# Nanobody design against a DUF4258 domain-containing protein

The target was a DUF4258 domain-containing protein from Thermofilum adornatum.

Target sequence: MGYKIRLTKHAMERMALRAISLSELELALSGDPSYRDKTGAEIYVKKLKDYSLIVIVNKIDDILKVITVYKARKVDKLIRNKLRKGLWEKLK

Starting nanobody (VHH), numbered sequentially along the chain: QVQLQESGGGLVQAGGSLRLSCAVSGSTFIIDSADWYRQAPGKQRELVASLSSGGSTNYADSVKGRFTITRDNAKNTVYLQMNSLKPEDTAVYYCHARLLRLFPDIELIIYWGQGTQVTVSS

Predicted structure:
């Protein structure tokens, strides 16, 4: 435990527009990141009942700064495309 | 920078009392809302008490009438007063706080404490 999730006004506004709750965000970030993009940002994927959450964060020390969060209905296809194009790499 | 300090845990005999503290310092962030969770060995983490930004409180049935969540805005601190403690209250207690800064830009930090051990002996 002992971690921090940091949200800017912009991130909070985007979550509100996309109907994503803080509880859902915390649930997605409670595990380990699954992928990393070309900038080094870490990508968390959480499969929920009707969609998956994709959360992209910059991790600095013990702070997870949320860059973006969005819903994906066809998350497996999205992930396959990102990996095939070399946009994301899988983490262990 | 922003720091959250949990304190007040320890060993106590059944029927005793403890007061846990969750204090925020080192920044312009203030506590907007806070919760206390606990996790006993082999069990899932459970919500014990919550304090909303509007000041409403809520408690788990197992602690109603014995535990009270309060806050002191001047000290930027949230407390959990635990009375009539029972062995089944033995757990690691976690402060979960949502911290808000309004200036220069609006930011929110969700901060999970490291946890403090409460052990109630019979």
């Amino acid at each position: 435990m002992g971690y921090k999730i940091r949200l800017t006004k912009h991130a909070m506004e985007r979550m509100a527009l996309r109907a994503i709750s803080l509880s859902e965000l915390e649930l997605a970030l409670s595990g380990d990141p699954s992928y990393r993009d070309k900038t080094g940002a870490e990508i968390y994927v959480k499969k929920l009942k009707d969609y998956s959450l994709i959360v992209i964060v910059n991790k600095i020390d013990d702070i997870l700064k949320v860059i973006t969060v969005y819903k994906a209905r066809k998350v497996d296809k999205l992930i396959r495309n990102k990996l095939r194009k070399g946009l994301w790499e899988k983490l262990k | 920078q922003v720091q959250l300090q949990e304190s007040g845990g320890g060993l106590v005999q059944a029927g005793g009392s403890l007061r846990l503290s969750c204090a925020v310092s080192g920044s312009t962030f203030i506590i907007d809302s806070a919760d206390w969770y606990r996790q006993a060995p082999g069990k899932q983490r459970e919500l014990v008490a919550s304090l909303s930004s509007g000041g409403s409180t809520n408690y788990a049935d197992s602690v109603k009438g014995r535990f009270t969540i309060t806050r002191d805005n001047a000290k930027n601190t949230v407390y959990l007063q635990m009375n009539s403690l029972k062995p089944e209250d033995t757990a690691v207690y976690y402060c979960h706080a949502r911290l808000l800064r309004l200036f220069p830009d609006i930011e929110l930090i969700i901060y999970w404490g490291q946890g403090t051990q409460v052990t109630v002996s019979s």

All structures and binding outcomes here are computed predictions, not assay results.

## R98K

The first candidate, R98K in the binder's CDR3, ranked better than the starting design and became the reference, the running best on which later replacements were made. R98 had rested against target L22 and formed a salt bridge with target E26. Lysine kept the L22 contact without the bridge, and binder I109 lost touch with target K4. The bridge was evidently dispensable, though the contacts did not explain the gain.

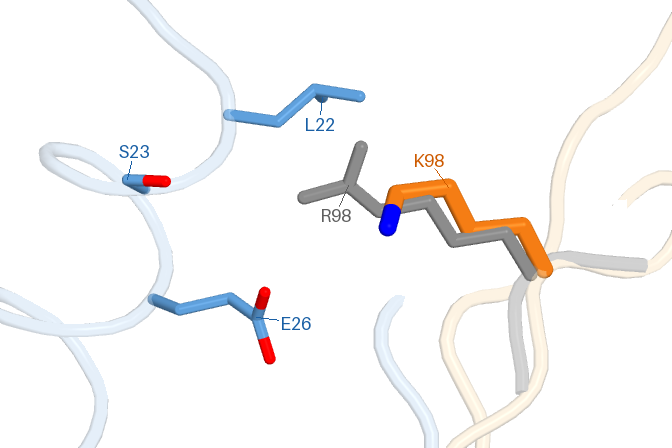
R98K near target L22, S23 and E26, with the old side chain in gray, the new one in orange and target residues in blue. In every panel, a dashed line is a polar contact in that particular model; the discussion ignores those that don't recur across predictions.

## I106L

With I106L in CDR3 the ranking was about level, and the reference stayed. Both residues lay against target K9 and hydrogen-bonded to it backbone to backbone. Leucine, which branches farther from the main chain, also reached target M12, but this brought no predicted benefit.

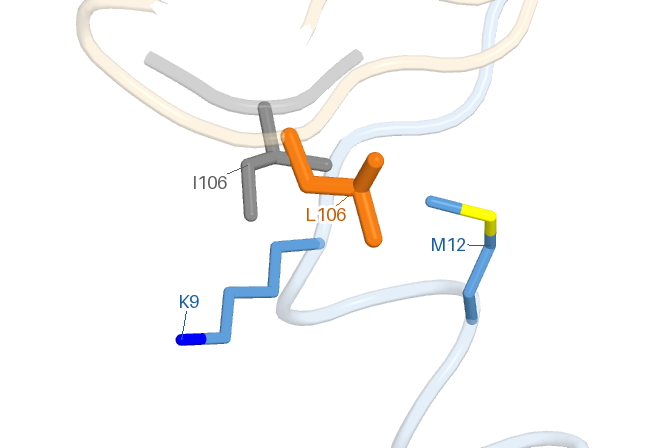
I106L beside target K9 and M12.

## L108M

L108M, also in CDR3, ranked about the same as the reference and was not kept. L108 formed a backbone hydrogen bond with target L7 and nestled among target L7, M12 and L22, a hydrophobic patch where strand and helices meet. Methionine preserved all of this, probably because it is similarly nonpolar and long enough to span the patch.

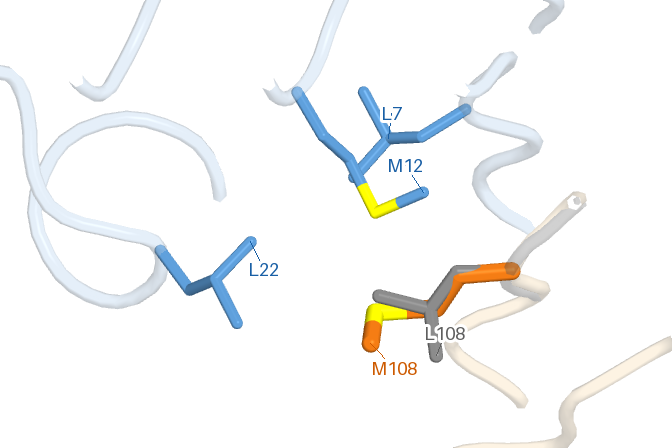
L108M among target L7, M12 and L22.

## I110E

The CDR3 replacement I110E ranked far worse and was discarded. I110 had paired its backbone with target I5 while its side chain leaned on target E26. With glutamate, no reliable bound arrangement was predicted. An acid so close to E26 would plausibly be repelled, and would also give up isoleucine's nonpolar surface.

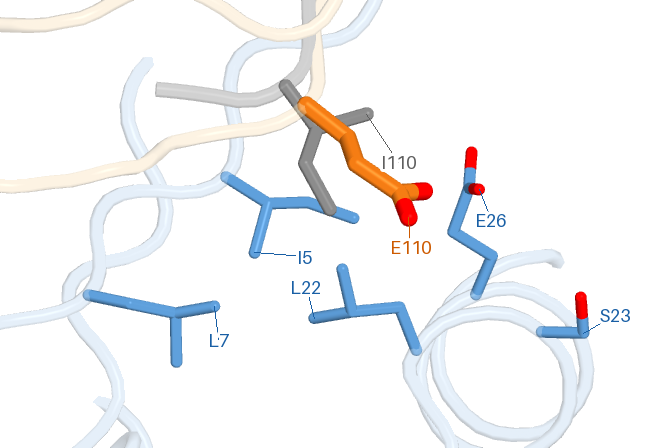
I110E laid onto the earlier design's pose, with target I5, L7, L22, S23 and E26.

## Y111M

Y111M, at the end of CDR3, ranked better and was carried forward with R98K. Tyrosine and methionine both lay against target K4. Elsewhere, binder H96 gained a close contact with target E26, framework V2 lost its hydrogen bond to K4, and framework W112 lost both its backbone bond and its packing with target Y3. A flexible side chain may fit the aliphatic stem of K4 more easily than a rigid ring does.

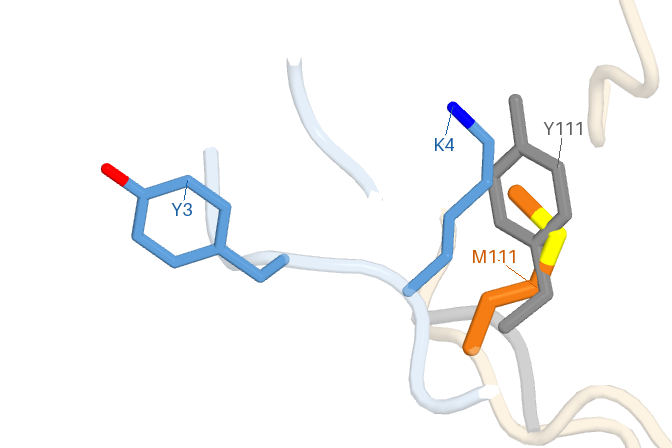
Y111M next to target Y3 and K4.

## I106L

Tried on the R98K/Y111M reference, I106L left the ranking essentially unchanged and was set aside. Leucine again kept the backbone bond and side-chain contact with target K9 and added target M12. Framework Y94 also met target M1, but neither addition translated into an advantage.

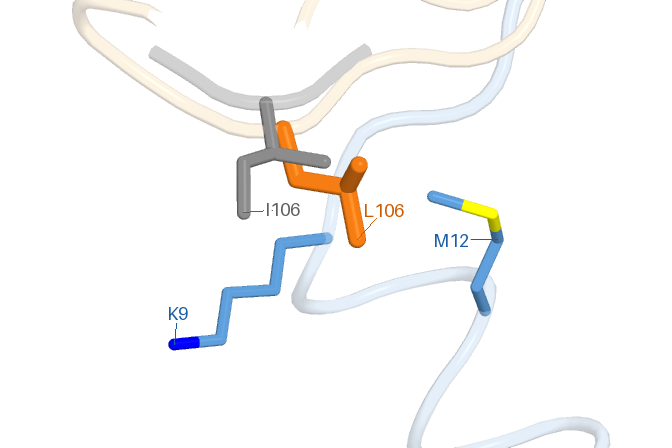
I106L with target K9 and M12.

## L108I

The L108I candidate ranked far worse, so leucine remained. Isoleucine held the backbone bond to target L7, but its side chain touched only target M12, leaving L7 and L22. Binder K98 also came away from L22, while binder E107 gained a contact with target T8. Since leucine and methionine both covered the whole patch, the likely problem was shape: isoleucine branches right beside the backbone and places its bulk differently.

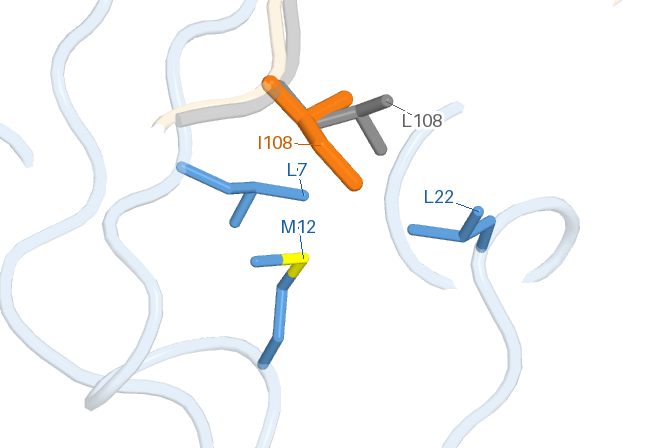
L108I with target L7, M12 and L22.

## H96Y

Replacing H96 at the base of CDR3, H96Y ranked worse and was dropped. Tyrosine, like histidine, lay against target E26 and hydrogen-bonded to it. Binder K98 gained a salt bridge with E26 and binder Y94 reached target M1, but binder V2 lost contact with target K4 and binder I110 with target L22. The larger ring may have unsettled nearby packing, and the new salt bridge did not rescue the candidate.

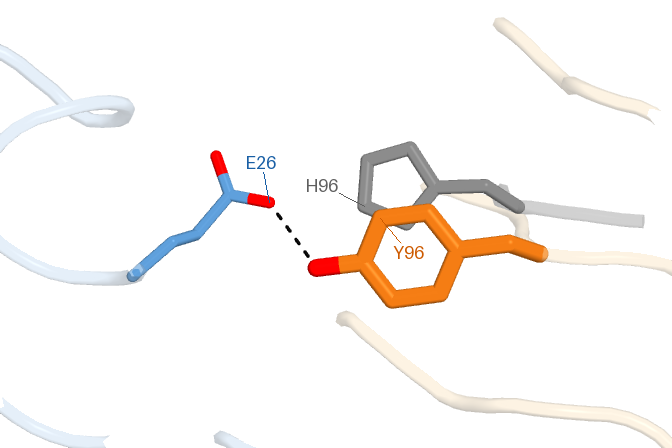
H96Y beside target E26.

## E107P

E107P in CDR3 ranked far worse than the reference, which was retained. E107 had lain along target R6 and formed a salt bridge with it, whereas the proline candidate could not be placed on the target with confidence. Proline offers arginine no polar side chain. It also restricts the backbone, which probably mattered between binder residues 106 and 108, both hydrogen-bonded to the target's main chain.

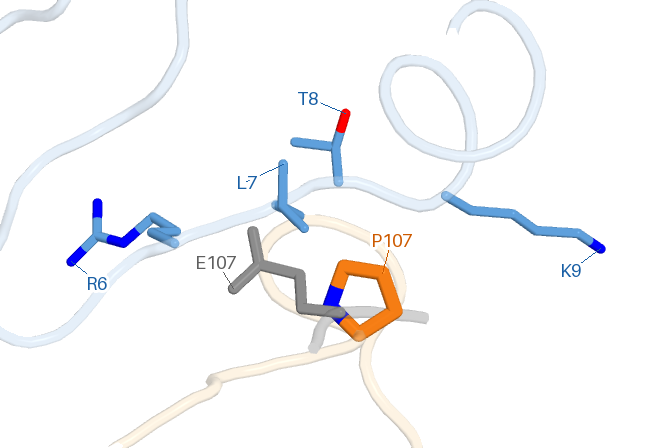
E107P with target R6, L7, T8 and K9.

## I110Y

I110Y ranked far worse and was not adopted. In the reference, I110 bonded to the backbone of target I5 and fitted against target L22 and E26. The tyrosine candidate yielded no dependable model of the complex. Taken with the glutamate result, this suggested a site that suits a compact nonpolar side chain and has little tolerance for charge or a bulky ring.

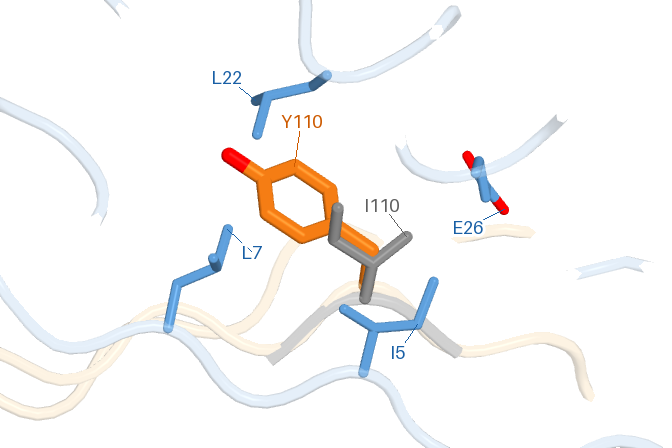
I110Y laid onto the earlier design's pose, with target I5, L7, L22 and E26.

## L102R

The CDR3 replacement L102R ranked better, making R98K/L102R/Y111M the reference. Neither leucine nor arginine touched the target consistently, and the only change at the interface was that binder H96 stopped packing against target E26. The contacts therefore did not explain the gain. One possibility is that a charged residue suits this part of the loop better than a hydrophobic one with no partner on the target.

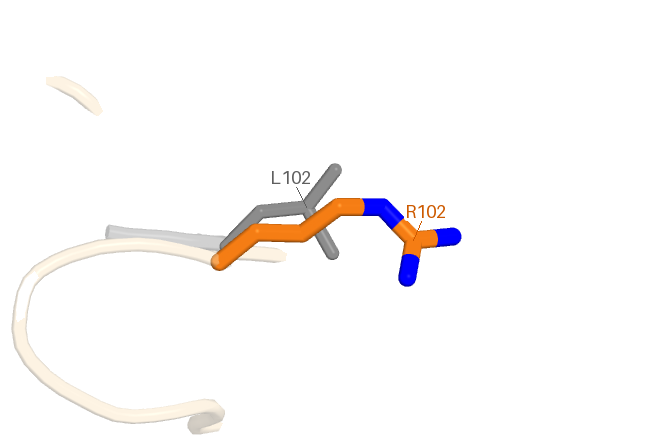
L102R, with no target residue close enough to be drawn.

## M111Y

Restoring the original tyrosine with M111Y ranked far worse, and methionine stayed. Either residue contacted target K4. With tyrosine, binder W112 regained its backbone bond and packing with target Y3, and binder E107 touched target T8. The preference for methionine thus held with R102 present too, even though tyrosine gave the fuller set of contacts.

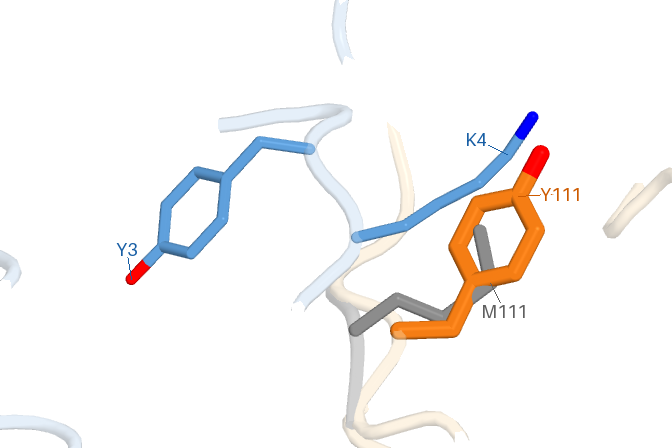
M111Y next to target Y3 and K4.

## I106L

On the R98K/L102R/Y111M reference, I106L ranked about even and was not carried forward. As before, leucine matched isoleucine's interactions with target K9 and extended to target M12. That extra reach had now been neutral in each background where it was tried.

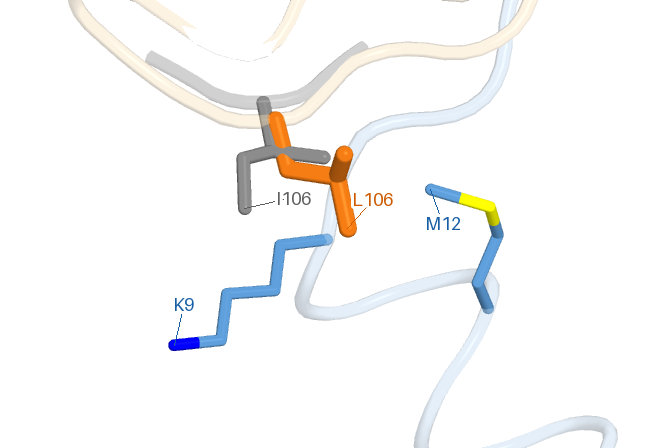
I106L alongside target K9 and M12.

## L108G

L108G ranked far worse, leaving the reference in place. Glycine retained the backbone bond to target L7 but had no side chain to cover target L7, M12 and L22. Binder L100 came into contact with M12 and binder I110 with target I5. Binder V2 traded its packing against target K4 for a hydrogen bond, and binder I109 left target R6. These shifts apparently could not make up for the missing leucine, and glycine's flexibility may have added to the cost.

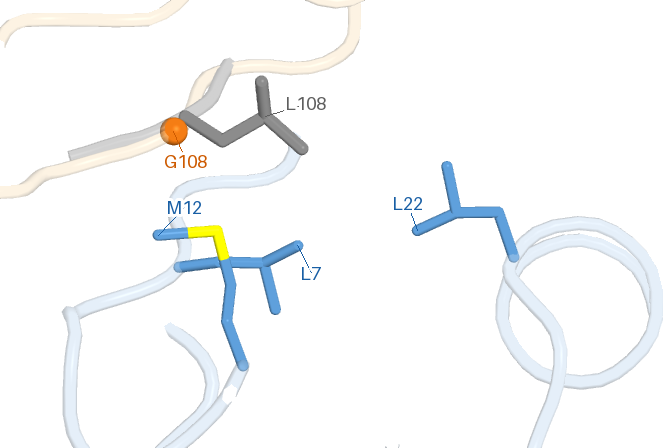
L108G with target L7, M12 and L22.

## E107Q

The ranking held roughly steady with E107Q, and glutamate was kept. Glutamine exchanged the salt bridge to target R6 for a hydrogen bond and also touched target T8. A negative charge thus appeared unnecessary here, since a neutral polar side chain of the same length served about as well.

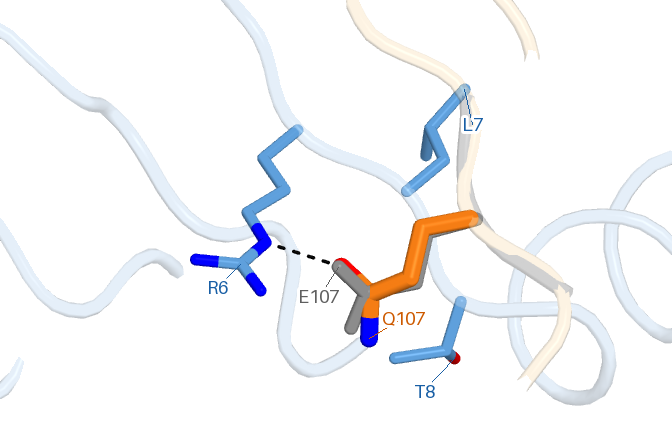
E107Q with target R6, L7 and T8.

## I106M

I106M ranked on a par with the reference and did not displace it. Like leucine, methionine maintained the backbone bond and side-chain contact with target K9 while adding target M12. The position seemed indifferent to the exact shape of a medium-sized nonpolar residue, perhaps because the backbone bond was its main contribution.

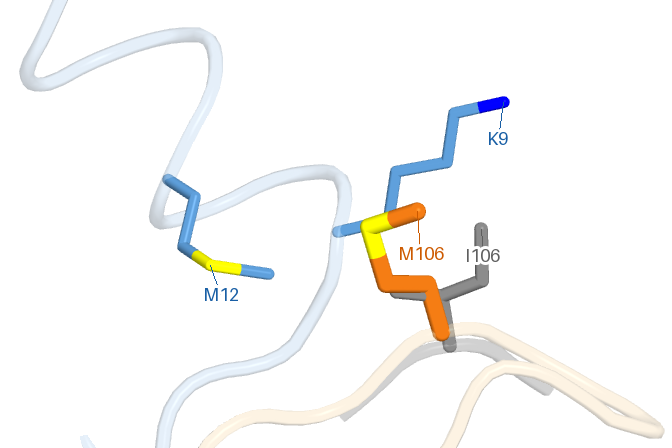
I106M beside target K9 and M12.

## R101W

The R101W candidate, altered in CDR3, ranked worse and was not retained. R101 had sat near target R6, bringing two positive charges together. Tryptophan removed that pairing but only grazed R6, and binder I106 lost its side-chain contact with target K9. Any relief from repulsion may have been outweighed by a large hydrophobic ring with little to rest on.

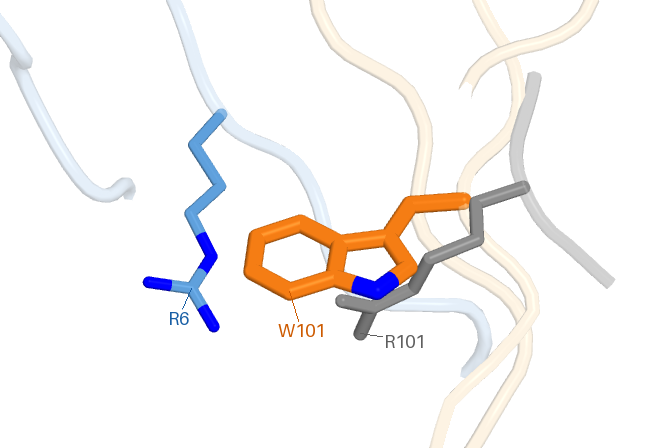
R101W near target R6.

## E107I

E107I ranked far worse, and the reference stood. Glutamate had formed a salt bridge with target R6, while the isoleucine candidate had no trustworthy predicted binding mode. Glutamate and glutamine can both hydrogen-bond to arginine through their side chains, and isoleucine and proline cannot. This pattern suggested that R6 needs a polar partner.

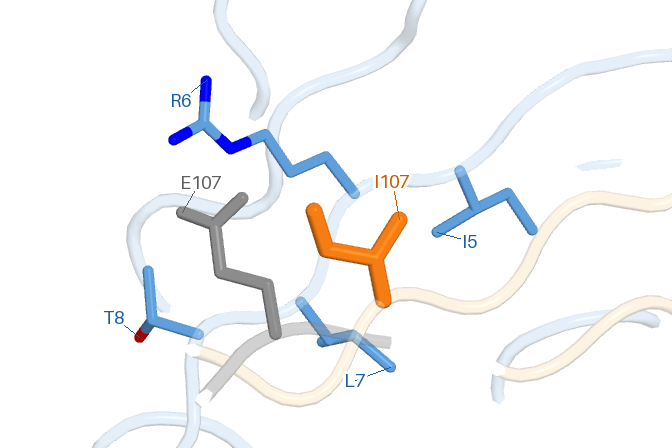
E107I with target I5, R6, L7 and T8.

## The resulting design

The best design overall was R98K/L102R/Y111M. It ranked far better than the start, and its interface was predicted with confidence.

Final sequence: QVQLQESGGGLVQAGGSLRLSCAVSGSTFIIDSADWYRQAPGKQRELVASLSSGGSTNYADSVKGRFTITRDNAKNTVYLQMNSLKPEDTAVYYCHAKLLRRFPDIELIIMWGQGTQVTVSS

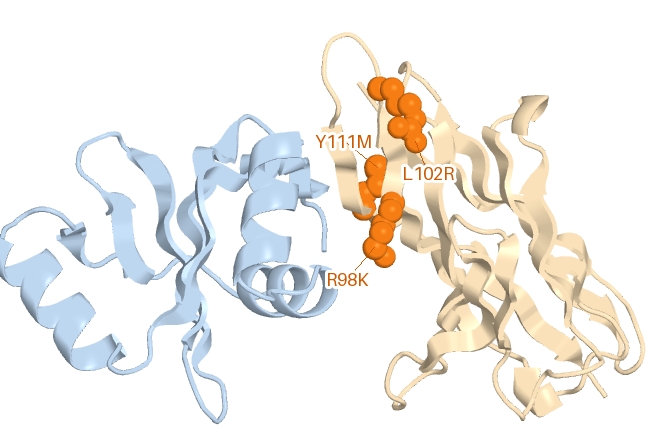
The whole final complex, with the target in pale blue, the binder in pale orange and the side chains that differ from the start as orange spheres.

## What the target wants from a binder

The predictions favored a CDR3 running along the target's N-terminal strand, with the backbones of binder residues 106, 108 and 110 bonded to target K9, L7 and I5. Two nonpolar side chains appeared to anchor it. Position 108 needed leucine or methionine to span target L7, M12 and L22, and isoleucine and glycine were choices to avoid. Position 110, against target L22 and E26, favored isoleucine over an acid or a large aromatic.

Binder position 107 called for a polar partner to target R6, either glutamate or glutamine, and tolerated neither proline nor isoleucine. Position 106 accepted isoleucine, leucine or methionine. Methionine was preferred to tyrosine at 111, against target K4, as were histidine to tyrosine at 96 and lysine to arginine at 98. Farther along the loop, arginine ranked better than tryptophan at 101 and better than leucine at 102.

Added contacts alone were a poor guide. Neither reaching target M12 from binder position 106 nor bridging to target E26 from position 98 went with a better ranking. The predictions favored preserving the backbone pairing, the fit of the two anchors and the polar link to target R6.